User: The target is a PqqD family protein from Hyphomicrobiaceae.

Target sequence: MLHRTVPRQAFGFFTEEMDGESVLFRLGRPKAIHLNETAALIWKLSDGTRSVQDLIDFLKAEYPDAQSDVEVDVERAVADLMRVGALLSTEAKSATP

Starting nanobody binder, numbered sequentially: QVQLQESGGGLVQAGGSLRLSCTYSGQTDGIKVMGWFRQAPGKERETVATIILSSGSTQYADAVKGRFTISRDNAKDTVYLEMNSLKPEDTAVYYCASAALRPGLKPEYNWGQGTQVTVSS

Modelled complex:
Amino acid sequence: MLHRTVPRQAFGFFTEEMDGESVLFRLGRPKAIHLNETAALIWKLSDGTRSVQDLIDFLKAEYPDAQSDVEVDVERAVADLMRVGALLSTEAKSATP
Amino acid sequence: QVQLQESGGGLVQAGGSLRLSCTYSGQTDGIKVMGWFRQAPGKERETVATIILSSGSTQYADAVKGRFTISRDNAKDTVYLEMNSLKPEDTAVYYCASAALRPGLKPEYNWGQGTQVTVSS
Repeated sequence: MLHRTVPRQAFGFFTEEMDGESVLFRLGRPKAIHLNETAALIWKLSDGTRSVQDLIDFLKAEYPDAQSDVEVDVERAVADLMRVGALLSTEAKSATP
Repeated sequence: QVQLQESGGGLVQAGGSLRLSCTYSGQTDGIKVMGWFRQAPGKERETVATIILSSGSTQYADAVKGRFTISRDNAKDTVYLEMNSLKPEDTAVYYCASAALRPGLKPEYNWGQGTQVTVSS
């Protein structure tokens, strides 16, 4: 289930900002990917400690006027970054105790 | 264009150390990331280590963590790979690489010619 997925940045991908735009690239690959504000924030926050649901909850708090769109925007950003291999996914672990 | 020149390769016994150097020149003002790659015969080229020039932040392949260190000297436009505790499986041609972003967010990638590292058992 995507909402329980814990995304983490894959080895070898980087972001840089230039002229107010964010770009994701990988050394040795020919294409760079432009990131919108949501995707750039998702990339930055995906350190392996936050589930997709955590990201949705965080962004709803940050953008209260756009709450109805946040879930779709986060889901799309995570899915797109995983499709290109920039985010790795694990499922949030069940409580062990 | 960015021109990259590697040096420091050679023959070393297992357990030994080497330091590779990569000097970059040309249109260097847009370089964001430098890295070292390696390719053993019959294998695909793989990333060894990378460094973000603005922050100094580094990443390493699992196979080299704790043994290799990437660093930079901005005054000399040079990136280093310090390789310690070398193993025969580290034998490969090592390539320096750069990633630059040019106006219009156009990525430019450049590769050096490579330097051979041979680790004997």

Advisor: All structures and binding outcomes here are computer predictions, not measurements.

User: Is the L101R mutant a better binder than the starting template?

Advisor: No, it is predicted to be poorer. L101, in the binder's CDR3, rests against target E16, M18 and F25, whereas the arginine mutant has no reliable pose. A charge probably suits this largely greasy patch badly.

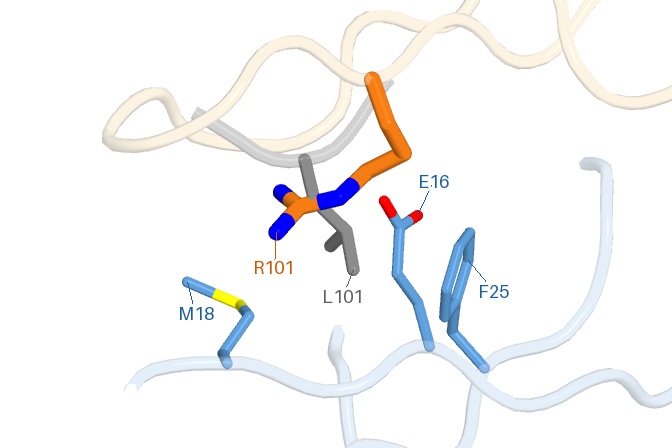
L101R near target E16, M18 and F25, with the old side chain gray, the new one orange and target residues blue. Only one of the repeated predictions is pictured each time, with dashes for its possible hydrogen bonds; only those that persist from model to model count as bonds in the text.

User: What are K32S and R102E likely to do to binding?

Advisor: Likely diminish it. Binder K32, in CDR1, lies against target E16, while binder R102, in CDR3, only grazes target M18. The mutant's placement is uncertain. Losing positive charge near E16 may hurt, but the substitutions cannot be separated.

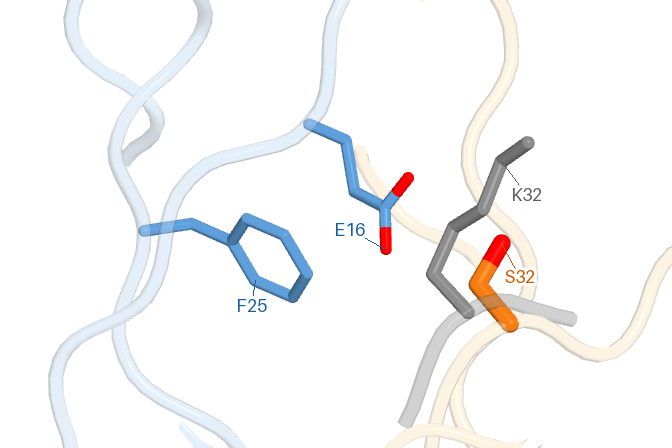
K32S beside target E16 and F25.

User: Would V33I with Q59I compromise the binder's hold?

Advisor: Yes, it likely would. Binder V33 touches target F14 and F25. Binder Q59, in CDR2, touches target F11 and F14 and hydrogen-bonds to the G12 backbone. No dependable pose emerges, and isoleucine's side chain cannot form that bond.

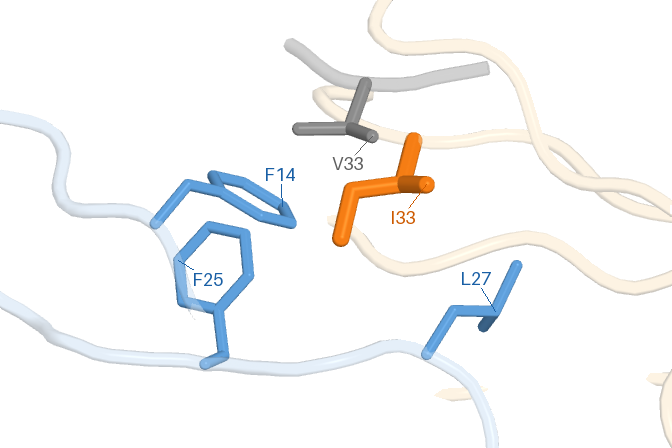
V33I near target F14, F25 and L27.

User: Are K32D and I52F expected to increase affinity?

Advisor: No, a decrease is expected. The original residues meet target E16 and F14 respectively, and the new arrangement is unresolved. Aspartate might repel E16, or phenylalanine might crowd F14.

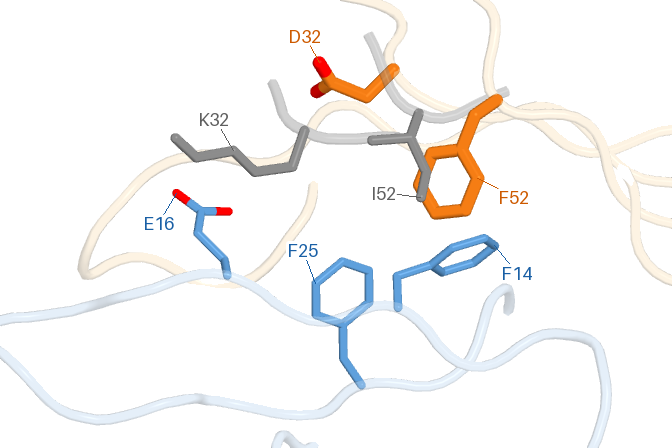
I52F and K32D near target F14, E16 and F25.

User: Should I expect L105Y to boost binding?

Advisor: No, expect no change. L105, in CDR3, contacts target M18, V23 and H34. The tyrosine mutant cannot be placed with confidence, so contacts do not explain the tie. The template stays.

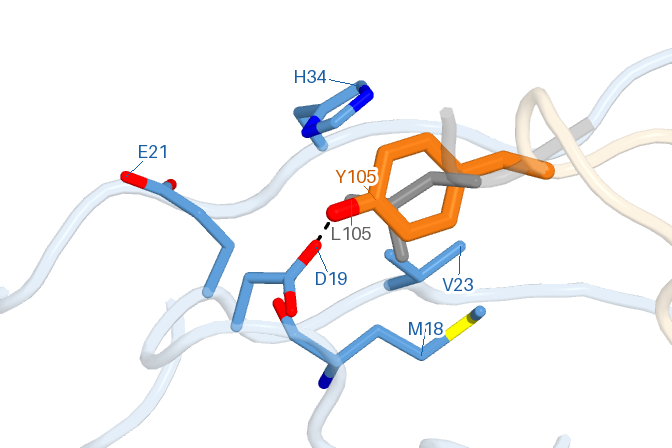
L105Y near target M18, V23 and H34.

User: Would the R102L, P107V mutant bind less well than the template?

Advisor: No, it is predicted to bind better, and becomes the template. L102 brushes target M18 as arginine did. P107, in CDR3, touched only target A32, but V107 reaches F25, P30, K31 and A32 and makes a backbone hydrogen bond with P30, using an amide hydrogen that proline lacks. That suggests valine matters more, though it is not isolated.

Elsewhere, binder S54, Q59 and L105 gain hydrogen bonds to target E16, F13 and A32 respectively, while binder A99 and L105 lose packing against target F25 and M18.

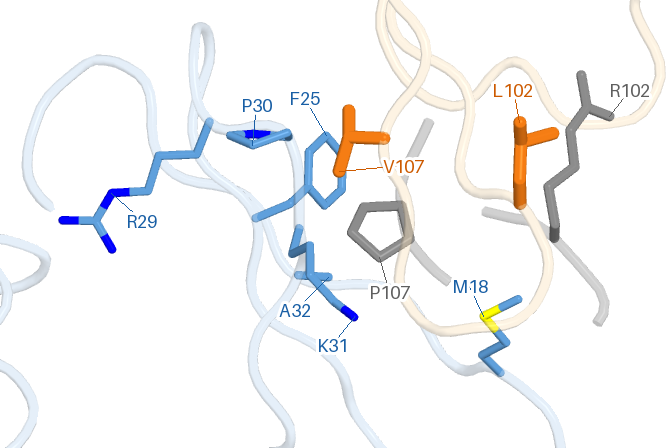
P107V and R102L with target M18, F25, P30, K31 and A32.

User: Does V107Q make a better binder than this template?

Advisor: No, a poorer one is predicted. Valine's fit against target F25 and P30 to A32 gives way to an uncertain pose. Glutamine is probably too long and polar here.

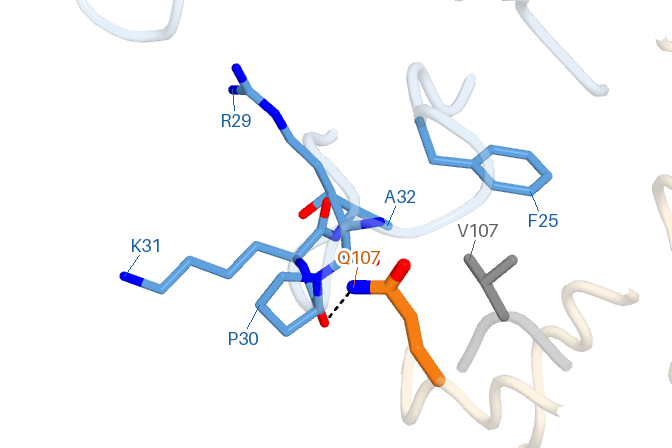
V107Q near target F25, P30, K31 and A32.

User: What is K32N likely to do?

Advisor: Likely nothing, so lysine stays. In this template it touches target E16 and F25, and asparagine retains only E16. A positive charge seems dispensable here.

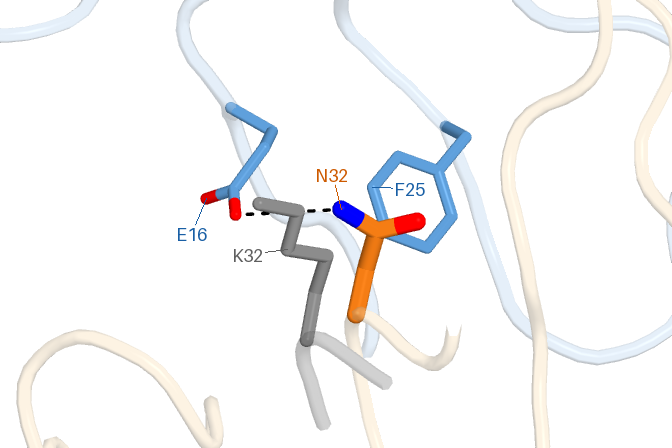
K32N beside target E16 and F25.

User: Would L105N with Y109H compromise the hold?

Advisor: Unlikely; it probably stays the same, and neither is kept. N105 preserves leucine's packing and backbone bond with target A32, adding a hydrogen bond to H34. At CDR3 position 109, both rings lie against target L27 to R29, but tyrosine bonds to the backbone of R26, G28 and R29, and histidine only to G28. Gains and losses may cancel.

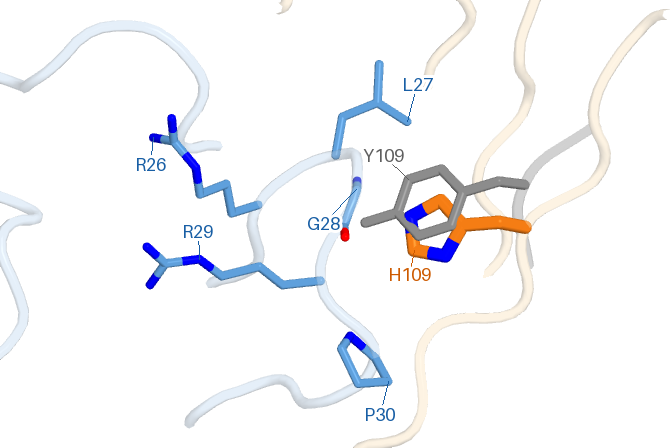
Y109H beside the target loop from R26 to P30.

User: Are A99D and Y109Q expected to raise affinity?

Advisor: No, a drop is expected. Binder A99 skims target F25 and L27, whereas aspartate presses on L27 and bonds to the G28 backbone. Q109 touches target G28 to P30 but loses all of tyrosine's hydrogen bonds. Binder V33 also leaves target F25, and binder T50 and Q59 leave F14. Either the charge beside L27 or the lost bonds could be responsible.

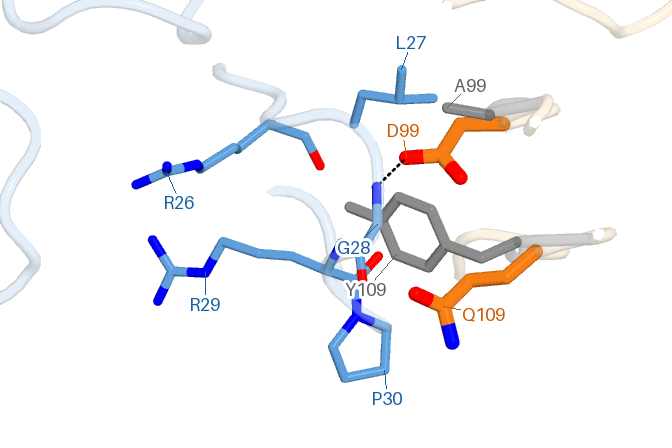
Y109Q and A99D near target R26 to P30, with the old binder laid onto the new pose.

User: Should I expect a boost from T50S and V107T?

Advisor: No, expect a decline. In CDR2, S50 still touches target F14. T107 bonds to the target backbone at R29 and P30 but gives up valine's packing, while binder L105 gains contact with target H34. Losing nonpolar surface at either position may be the cost.

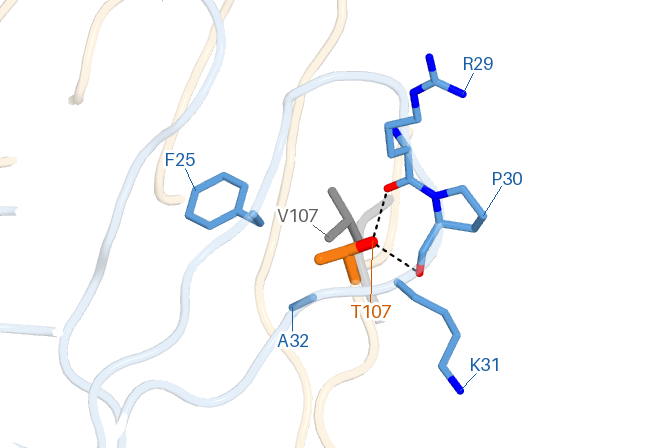
V107T near target F25 and R29 to A32.

User: Would the I52A, Q59L mutant bind less well?

Advisor: Yes, less well in the prediction, and with no trustworthy pose. Alanine offers target F14 less surface than isoleucine, and leucine cannot reproduce glutamine's bonds to the target backbone at G12 and F13. Both could contribute.

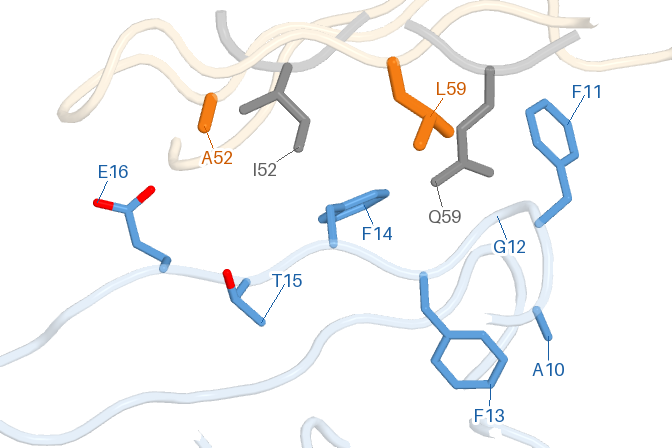
Q59L and I52A near target F11 to F14.

User: Is the L101A, V107Y mutant a better binder?

Advisor: No, it is predicted to be poorer, and its position is unclear. It trims the leucine covering target E16, M18 and F25 and enlarges the valine beside target P30, plausibly leaving a gap and a clash.

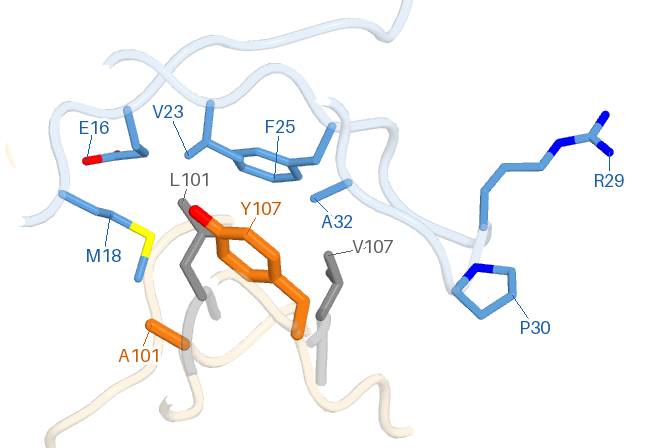
V107Y and L101A near target E16, M18, F25 and P30.

User: What is V107Y alone likely to do?

Advisor: Likely diminish binding. Tyrosine touches target F25 and A32 but loses P30, K31 and the backbone bond. The ring seems too bulky, and it can account for a decline without L101A.

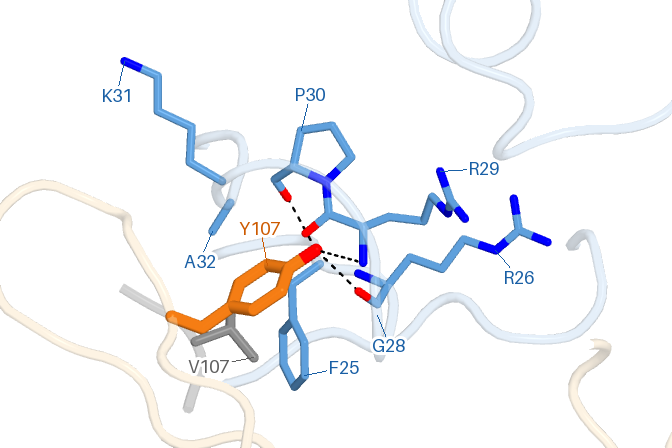
V107Y near target F25, P30, K31 and A32.

User: Would Q59F with A99V compromise the hold?

Advisor: Yes, that is likely. Phenylalanine cannot replace glutamine's bonds to target G12 and F13, and valine adds bulk near target F25 and L27. Without a credible pose, the cause remains open.

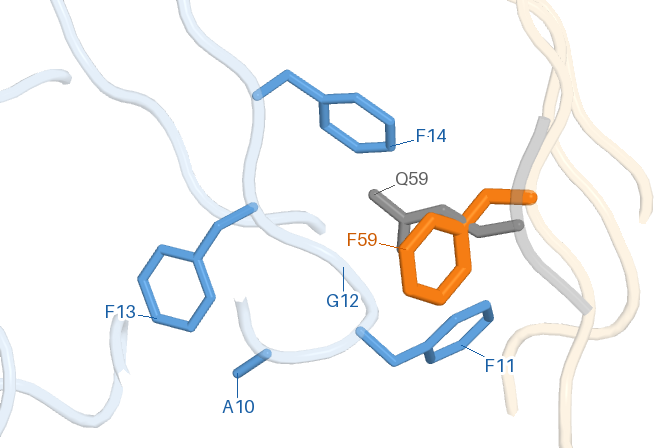
Q59F near target F11 to F14.

User: Is Q59V expected to increase affinity?

Advisor: No, a decrease is expected, with no settled pose. This isolates position 59. Despite lying against target F11 and F14, it seems to need glutamine's reach and its bonds to the backbone between them.

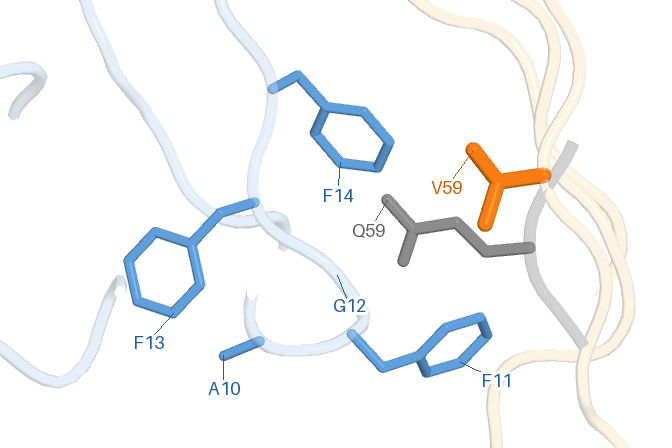
Q59V near target F11 to F14.

User: Should I expect Y109N to boost binding?

Advisor: Yes, a large boost is predicted, making this the template. Asparagine keeps the bonds to the target backbone at G28 and R29, loses the one to R26, and packs only against G28. Meanwhile binder A97 and A99 settle onto target L27, and A99 onto F25, though binder S54 loses its bond to target E16.

The short amide may let the loop sit closer while preserving bonds that histidine partly lost and glutamine wholly lost in their double mutants.

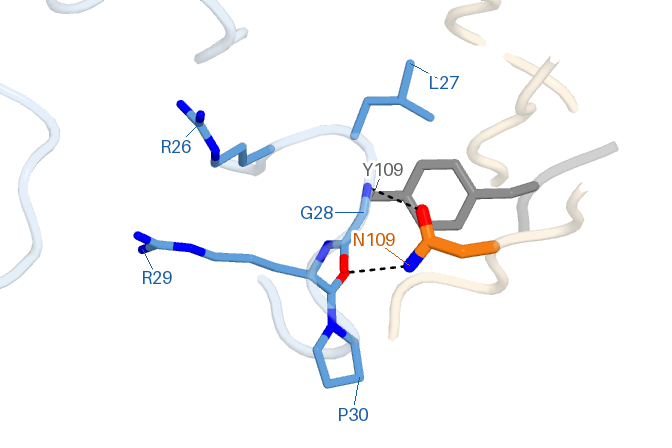
Y109N beside target R26 to P30.

User: Would the T50V, I52L mutant bind less well than that template?

Advisor: No, it is predicted to bind better, and both substitutions are kept. Each still touches target F14, while V50 adds L27 and L52 adds E16. Binder S54 regains its bond to E16, binder Q59 and W111 pick up packing against target G12 and G28 respectively, and binder A99 loses target F25. Swapping threonine's hydroxyl for a methyl plausibly suits this greasy surface, but neither substitution is isolated.

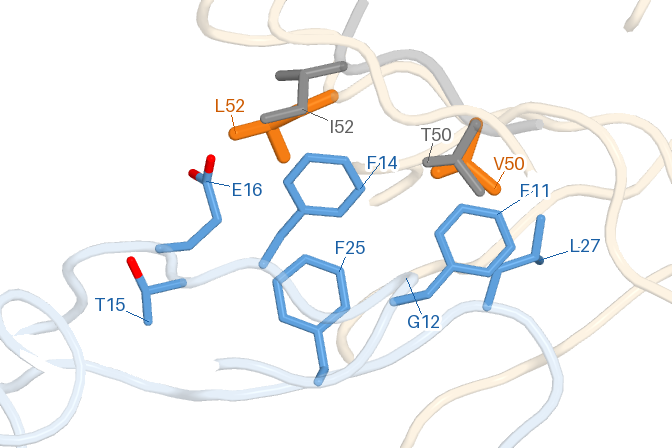
T50V and I52L near target F14, E16 and L27.

User: Which design is best overall?

Advisor: The one carrying T50V, I52L, R102L, P107V and Y109N. It is predicted to bind far better than the start, with a confidently modelled interface.

Final sequence: QVQLQESGGGLVQAGGSLRLSCTYSGQTDGIKVMGWFRQAPGKERETVAVILLSSGSTQYADAVKGRFTISRDNAKDTVYLEMNSLKPEDTAVYYCASAALLPGLKVENNWGQGTQVTVSS

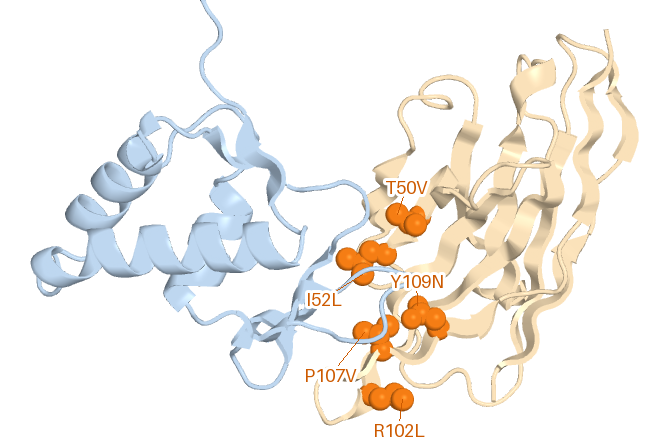
The final complex, with the target pale blue, the binder pale orange and side chains that differ from the start as orange spheres.

User: What does this target want from a binder?

Advisor: The predictions favor nonpolar cover for target F14, F25 and L27, supplied by binder V33, V50, L52 and L101, with small alanines at 97 and 99. They also favor hydrogen bonds to the target's loop backbone: glutamine at binder 59 for G12 and F13, compact valine at 107 for its backbone bond to P30 and nearby packing, and short asparagine at 109 for G28 and R29. Binder positions 32 and 105 appear more tolerant.

The predictions disfavor arginine at 101, glutamine or tyrosine at 107, and valine at 59. Other nonpolar residues at 59, aspartate at 32 or 99, and smaller side chains at 50, 52 or 101 also look risky, though that evidence comes only from paired substitutions.